A glutamate on a strand, with an aspartate two residues along and more carboxylates on the neighbouring helix, sets the character of this acidic site. The target is dihydroneopterin aldolase from Halobacteriales, and the binder is an antibody Fv. All structures and outcomes here are computed, and none has been tested experimentally.

Target: MEPTTRDAACFEAGIKFGALYHQFAGTPVSPESADSLERAIEESIENQPSCESVEVDILTDKLEDEIEHGYTELTGRYMEVEIVIDHEGTEVVTKMEMEDGYPLMKIESVRKE

Starting Fv: VH: QVQLQESGPGLVKPSETLSLTCTVSGFSVWVFIWHWVRQAPGKGLEWLGVIDRDGNTLYNTPFTSRLTISVDTSKNQFSLKLSSVTAADTAVYYCARQQLRRGLHWGQGTLVTVSS VL: EIVLTQSPDFQSVTPKEKVTITCRASQSVGYLLHWYQQKPDQSPKLLIKHATQLLSGIPSRFSGSGSGTDFTLTINSLEAEDAATYYCQQALSGPLTFGQGTKLEIK

The two are predicted to dock like this:
């Protein structure tokens, strides 16, 4: 059975989250640098094929709980992410946010144009 | 980057229906959550309502009987209709995209005057 | 509905003064409160998100503090370009609500 366009679009969404996490997890972050880092992540991932939009929100209130020496390392616990993929006319909206103490990635919607 | 442009007639007669559209550029209109907010001259911001990705709406209580928000996917637009207008409905009307944690990204706004 | 009450409604200020604007919510919103700046004839611009997070490009003289029901926007050394109306917005739940606004004018 050949993969559908829907299967491929959802796979692209997973790839973009993987790229985001691999490239930016572990990056030093502080409340002062958070907004600049958000923009850097957004722009970096948005440049990739099929990626239409990335929105990142670093949760600085959670950073403050973990900061030693003025910074901490960015992990999924400290951010919410929304990624929109357009793959061959199929739009996928995905989101990562904390659910029950875990940064859970979910597909919010899948639609054909 | 999402681009938002409000459009519609600048003048509407009392008792008629005010009708505005927001044209979305850069993205398909159904991928985001959309709001309408207005501001009477010299006054504060008044939230009117929202439409989500599934077409579900929530309207601010004073407007529930007069307000309709809808999406036209073929034109990549969402719209506002406000019936039975009076001079009190004269305002700058803004469309907006919902950001994470329900922040808003605003269009430029369009003035609608309700007058005979 | 969550009601937001700002204080003051209006303030005439001298450049380089410290300005404090407050926003009180009718029930706790945690940190889910945003501040917007609106200059004359412009649309509102997000200034501070999530009570305390200053957006990129916003001067460091702006700061936000508070949580729960009591929030403060501070401009530590006012500049002429800061003359604007400032609004708080709760982000906890729909319907979204705004404070009534605080207008700052330069003396």
């Amino acid at each position: 059975m050949e993969p559908t366009t829907r299967d491929a679009a959802c796979f692209e969404a997973g790839i973009k989250f993987g790229a985001l996490y691999h490239q930016f997890a572990g990056t030093p972050v502080s409340p002062e640098s958070a907004d600049s880092l958000e923009r850097a992540i957004e722009e970096s991932i948005e440049n990739q094929p099929s990626c239409e939009s990335v929105e990142v929100d670093i949760l600085t209130d959670k950073l403050e709980d973990e900061i030693e020496h003025g910074y901490t390392e960015l992990t999924g616990r400290y951010m919410e992410v929304e990624i929109v993929i357009d793959h061959e006319g199929t739009e996928v909206v995905t989101k990562m946010e904390m659910e029950d103490g875990y940064p859970l990635m979910k597909i919010e919607s899948v639609r054909k144009e | 980057q999402v681009q938002l442009q409000e459009s519609g007639p600048g003048l509407v007669k009392p008792s008629e229906t005010l009708s505005l559209t927001c044209t979305v550029s850069g993205f398909s209109v159904w991928v985001f959550i959309w709001h309408w907010v207005r501001q009477a001259p010299g006054k504060g911001l008044e939230w009117l309502g929202v439409i989500d990705r599934d077409g579900n709406t929530l309207y601010n209580t004073p407007f529930t009987s007069r307000l309709t928000i809808s999406v036209d996917t073929s034109k990549n637009q969402f719209s506002l209709k406000l019936s039975s207008v009076t001079a009190a409905d004269t305002a700058v009307y803004y469309c907006a995209r919902q950001q994470l944690r329900r922040g808003l990204h605003w269009g430029q706004g369009t003035l609608v005057t309700v007058s005979s | 509905e969550i009601v937001l009450t700002q204080s003051p409604d209006f303030q005439s200020v001298t450049p380089k003064e410290k300005v404090t604007i407050t926003c009180r919510a009718s029930q706790s919103v945690g940190y889910l409160l945003h501040w917007y700046q609106q200059k004359p004839d412009q649309s509102p611009k997000l200034l501070i998100k999530h009570a305390t997070q200053l957006l990129s490009g916003i001067p460091s003289r702006f700061s936000g503090s508070g949580s729960g029901t009591d929030f403060t926007l501070t401009i530590n050394s006012l500049e002429a370009e800061d003359a604007a109306t400032y609004y708080c917005q709760q982000a906890l739940s729909g319907p979204l609500t705004f404070g009534q606004g605080t207008k700052l004018e330069i003396k």

Numbering runs sequentially along each chain, not by an antibody scheme. Initially, heavy Phe27, Trp30 and Val31 in CDR-H1 lie against the target's strands, while heavy Arg53, Arg97 and Arg101 pair with target Glu82, Glu55 and Asp57, respectively. CDR-L2 reaches target Asp35 and Thr60. Each variant is compared with its parent, the best design so far.

With heavy R97K and light T52N, predicted affinity is higher. Light Thr52 only grazes target Thr60, whereas the longer Asn rests on target Pro31 and hydrogen bonds to Thr60 and Glu64. Heavy Lys97 lacks the arginine's salt bridge to target Glu55, and heavy Arg101 trades its salt bridge to target Asp57 for a backbone hydrogen bond. The new amide plausibly helps, though its effect is not isolated. Both substitutions carry forward.

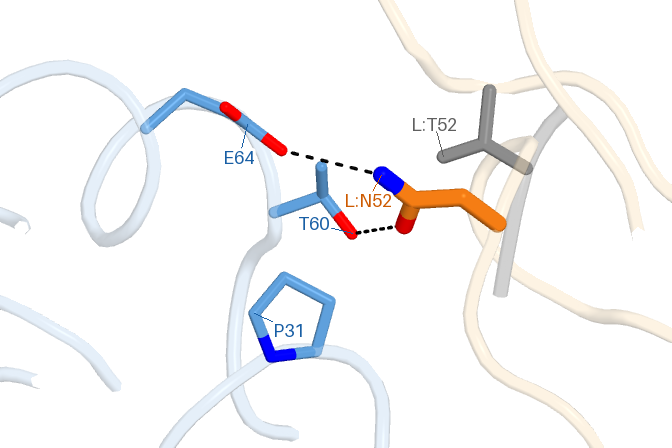
Light T52N, with the old side chain gray, the new one orange, and target Pro31, Thr60 and Glu64 blue. Throughout, dashed lines are the polar contacts of just the one model drawn; the text goes by what most predictions agree on, which may be fewer bonds.

Heavy L100P with light N52G is predicted to destabilize the complex severely. In the parent, heavy Leu100 lies across target Glu55, Asp57, Glu80 and Glu82; the variant cannot be placed reliably. Proline may distort CDR-H3, while glycine removes the amide that bonds to target Thr60 and Glu64.

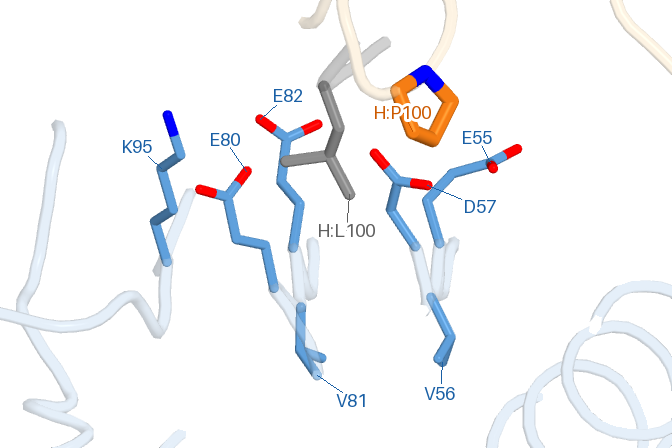
Heavy L100P overlaid on the parent's pose, near target Glu55, Asp57, Glu80 and Glu82.

Heavy W30A plus heavy R102T gives much lower predicted affinity. Heavy Trp30 covers target Glu91, Val93 and Arg111, but Ala reaches only Arg111. Heavy Arg102 forms salt bridges with target Asp35, Glu38, Glu42 and Glu55, whereas Thr just hydrogen bonds to Glu55 and touches Asp57. Losing either a broad ring or a charge among so many acids could be costly.

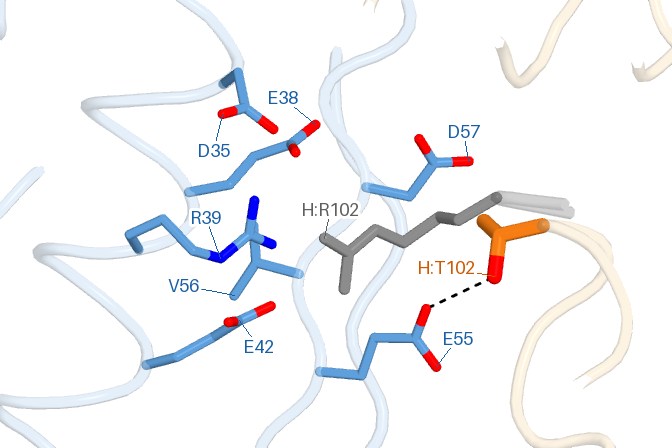
Heavy R102T among target Asp35, Glu38, Glu42, Glu55 and Asp57.

The modelled interface deteriorates sharply with heavy W30L and heavy Q99R, and no dependable pose emerges. Leucine stays hydrophobic but cannot reproduce the indole's hydrogen bond to target Glu91. Heavy Gln99 rests against target Glu55, so arginine looks complementary, but it may be too long for the space.

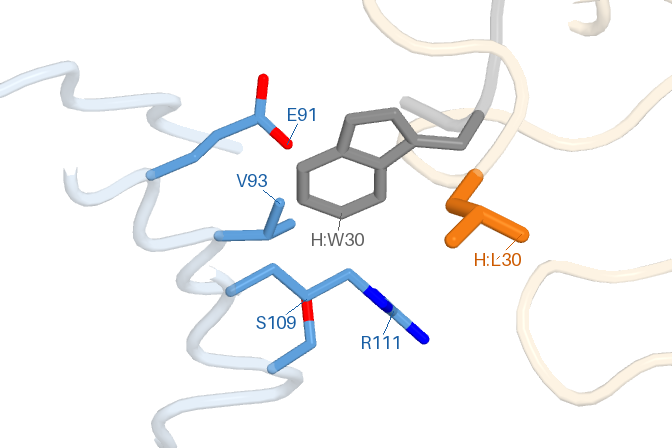
Heavy W30L beside target Glu91, Val93, Ser109 and Arg111.

Light N52H and light Q53L together are predicted to be very damaging. Both parent amides hydrogen bond to target Thr60, and light Gln53 also bonds to the backbone of target Ile58 while lying against Pro31 and Ala34. The variant's placement is uncertain, but a leucine side chain cannot make those bonds, and histidine may not match asparagine's geometry.

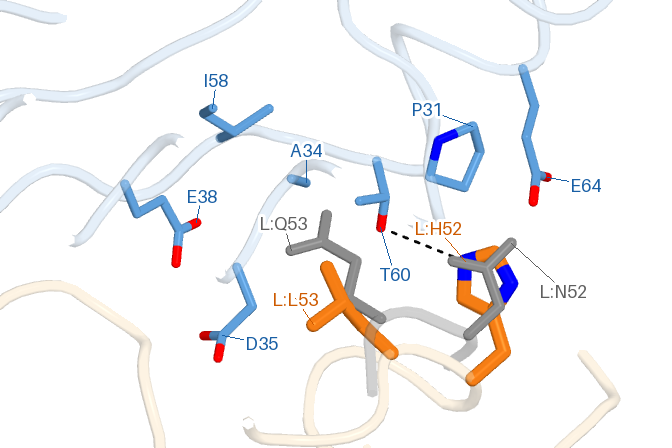
Light N52H and Q53L near target Pro31, Ala34, Ile58, Thr60 and Glu64.

For heavy Q99N with light H50F, predicted affinity is far lower. Light His50 hydrogen bonds to target Asp57, which a phenyl ring cannot do, and shortening heavy Gln99 may draw it away from target Glu55. These are inferences from the parent, as the variant has no trustworthy pose.

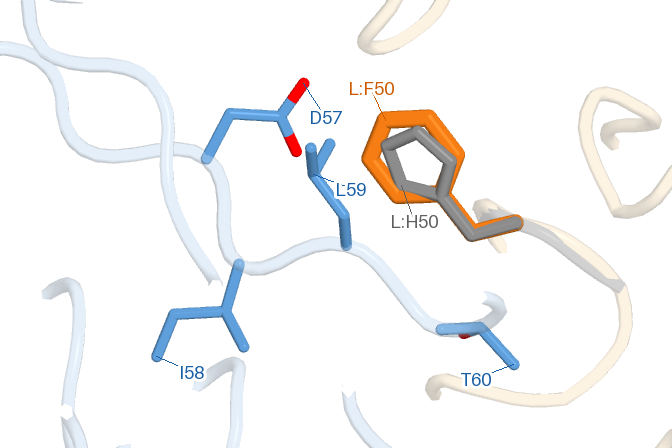
Light H50F superimposed on the parent's pose, with target Asp57, Ile58, Leu59 and Thr60.

Combining heavy R53K and heavy L100T is predicted to destabilize the complex greatly, leaving its arrangement unresolved. Lysine keeps the charge of heavy Arg53 but may not reach target Glu82 in the same way. Threonine offers less surface than heavy Leu100 for covering the target strands around Glu55 and Glu82.

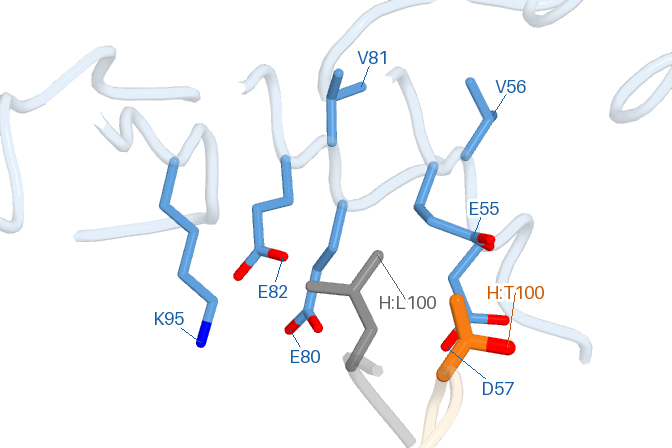
Heavy L100T laid onto the parent's pose, near target Glu55, Asp57, Val81 and Glu82.

The modelled interface improves with heavy Q99V and light A91V. Heavy Val99 sits against target Glu55 just as Gln does, and light residue 91 makes no persistent target contact as Ala or Val. Heavy Arg53 picks up contact with target Val93, but the contacts explain little. The β-branched valines might steady their loops. This variant becomes the parent.

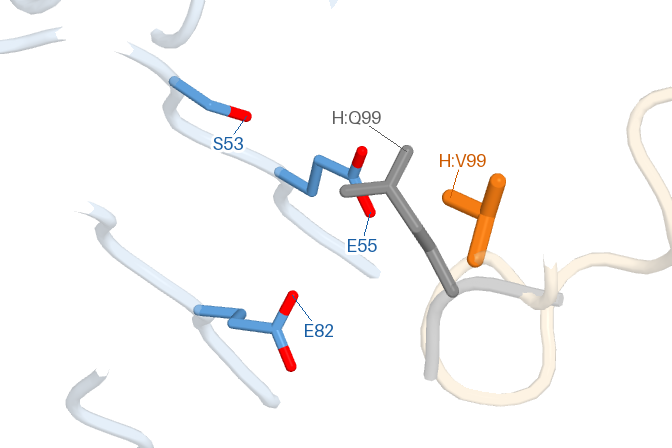
Heavy Q99V with target Ser53, Glu55 and Glu82.

Heavy R102G alongside light L55E is predicted to be highly damaging, and no binding mode can be assigned with confidence. Glycine removes the charge with which heavy Arg102 engages target Glu38 and Glu42. Light Leu55 lies against target Asp35, where a glutamate would probably be repelled.

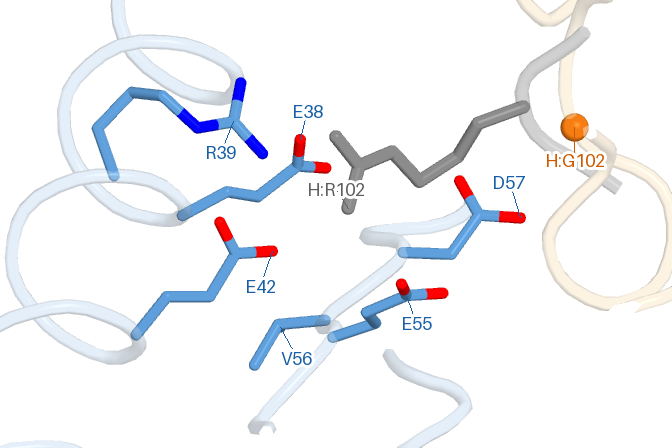
Heavy R102G overlaid on the parent's pose, among target Glu38, Arg39, Glu42 and Val56.

With heavy R53Q and light S56K, predicted affinity is much lower. Neutral glutamine cannot keep the salt bridge from heavy Arg53 to target Glu82. Light Ser56 hydrogen bonds to target Asp35 and Ser36, a close fit that lysine may spoil despite its charge. The variant's own contacts are too uncertain to read.

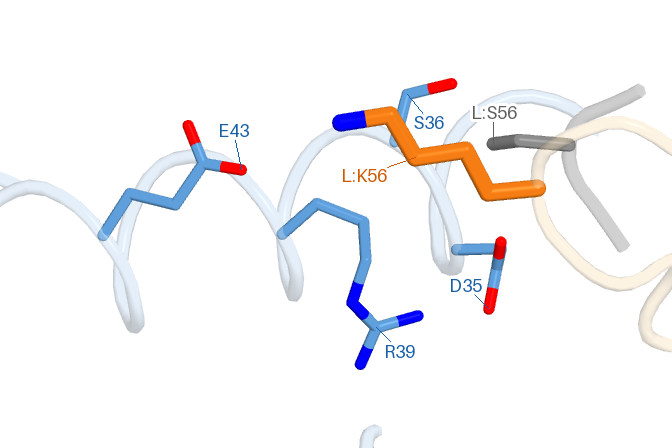
Light S56K placed on the parent's pose, beside target Asp35, Ser36, Arg39 and Glu43.

Heavy F27R and light Q53H make the modelled interface deteriorate badly, with no reliable docking. The ring of heavy Phe27, which rests on target Glu52 and Ser53, gives way to a flexible charged chain. Histidine is shorter and stiffer than light Gln53, so it may miss target Thr60 and the Ile58 backbone.

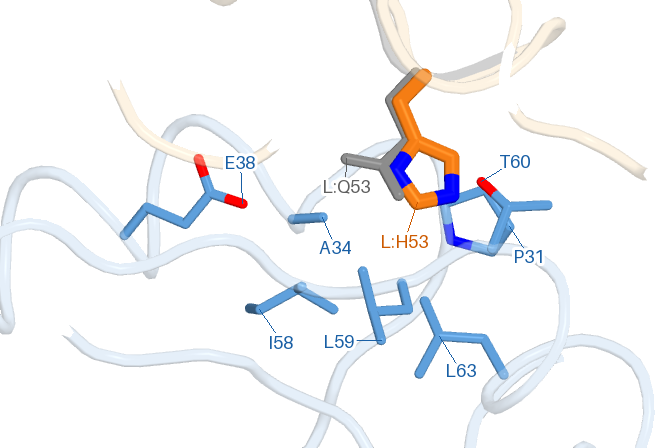
Light Q53H superimposed on the parent's pose, near target Pro31, Ala34, Ile58 and Thr60.

Heavy R102K with light G94S is predicted to be advantageous. Heavy Lys102 keeps the salt bridges to target Glu38 and Glu42 and the hydrogen bond to the Val56 backbone. It also pairs with target Glu55 and avoids the arginine's close approach to the like charge of target Arg39. The compact ammonium group seems to suit this acidic cluster. Light residue 94 has no lasting target contact before or after, although an indirect contribution remains possible. Both substitutions join the parent.

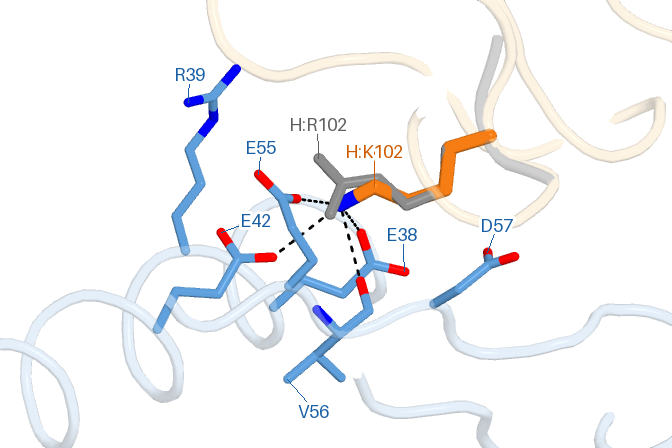
Heavy R102K among target Glu38, Arg39, Glu42, Glu55 and Val56.

Heavy F27R, now paired with light Y31V, gives far lower predicted affinity. Heavy Arg27 touches target Glu52 and bonds to its backbone, but forms no salt bridge and loses Ser53. Light Tyr31 spans target Thr60, Asp61 and Glu64, while Val reaches only Asp61. Heavy Leu100 and Arg101 lose contacts too. A new salt bridge from light Lys49 to target Asp57 does not compensate, which suggests that aromatic coverage matters at one or both substituted positions.

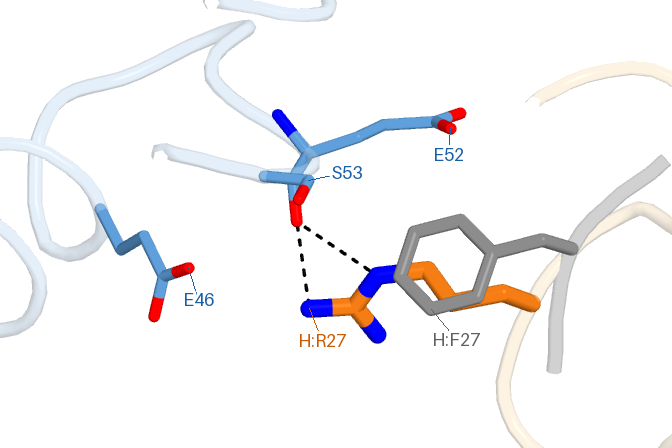
Heavy F27R beside target Glu46, Glu52 and Ser53.

Heavy V99R plus heavy K102R is predicted to destabilize the complex markedly. Heavy Arg99 does form a salt bridge with target Glu55, but the restored heavy Arg102 holds none of the lysine's contacts, and heavy Leu100 leaves target Glu82. Since arginine at heavy 102 engages the target in earlier parents, the new Arg99 may be displacing it through bulk or charge.

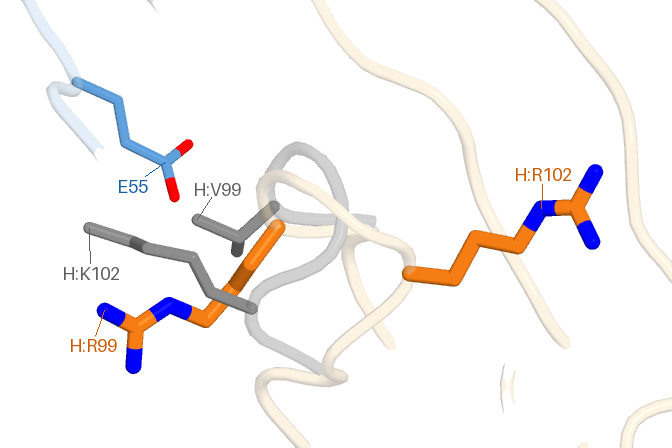
Heavy V99R and K102R near target Glu55, with the parent laid onto the variant's pose.

Predicted affinity is much lower with heavy V31W and light Q53E, and the pose becomes doubtful. Heavy Val31 fits against target Val84 and Val93, a small hydrophobic patch that tryptophan may overfill. Glutamate keeps the shape of light Gln53 but loses its hydrogen bond donor near the target Ile58 backbone and brings negative charge to an acidic surface.

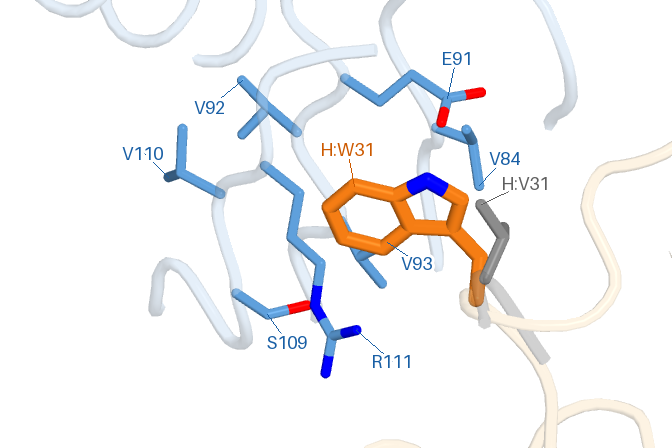
Heavy V31W overlaid on the parent's pose, with target Val84, Glu91, Val93 and Arg111.

With heavy F32W and heavy V99I, the modelled interface deteriorates, though less drastically. Either ring at heavy 32 only skims target Ser53, Glu82 and Val84, and heavy Ile99 meets target Glu55 as Val does. Heavy Leu100 loses contact with target Val81, so extra bulk may nudge the loop, but the contacts offer no clear cause.

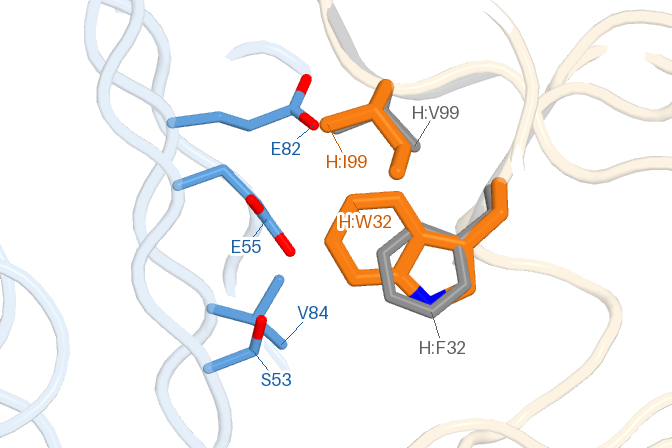
Heavy F32W and V99I near target Ser53, Glu55, Glu82 and Val84.

The best design overall carries heavy R97K, Q99V and R102K with light T52N, A91V and G94S. Its predicted affinity is far higher than the starting Fv's, and its interface is modelled with confidence.

Final Fv: VH: QVQLQESGPGLVKPSETLSLTCTVSGFSVWVFIWHWVRQAPGKGLEWLGVIDRDGNTLYNTPFTSRLTISVDTSKNQFSLKLSSVTAADTAVYYCAKQVLRKGLHWGQGTLVTVSS VL: EIVLTQSPDFQSVTPKEKVTITCRASQSVGYLLHWYQQKPDQSPKLLIKHANQLLSGIPSRFSGSGSGTDFTLTINSLEAEDAATYYCQQVLSSPLTFGQGTKLEIK

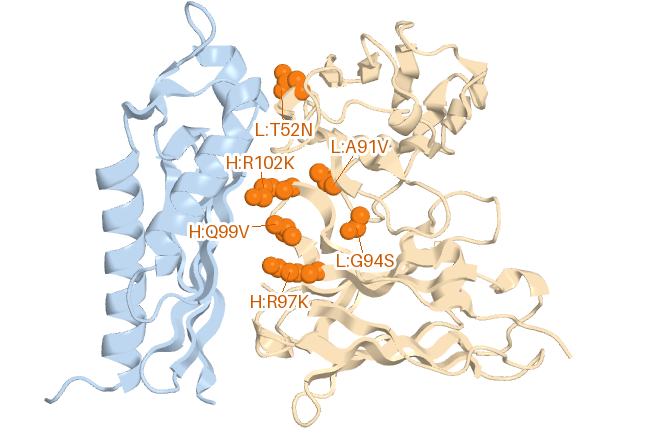
The whole final complex, with the target pale blue, the binder pale orange and side chains that differ from the start as orange spheres.

The predictions favor carefully placed positive charge against this target. In the final model, heavy Lys102 sits among target Glu38, Glu42 and Glu55, and heavy Lys97 now also reaches Glu55. Heavy Arg53 and Arg101 pair with target Glu82 and Glu80, respectively, and light Lys49 with target Asp35 and Glu38.

Around those charges, they favor aromatics at heavy 27, heavy 30 and light 31, compact valines at heavy 31 and 99, and leucine at heavy 100. CDR-L2 appears best served by polar side chains: light His50, Asn52 and Gln53 bond along the target from Asp57 to Glu64, and light Ser56 holds target Asp35 and Ser36.

The predictions argue against acids in CDR-L2, trimming the aromatics, removing the charge at heavy 53 or 102, and adding a basic residue at heavy 27, heavy 99 or light 56 simply because a carboxylate is nearby. Because the substitutions all come in pairs, each preference at a single position remains an inference.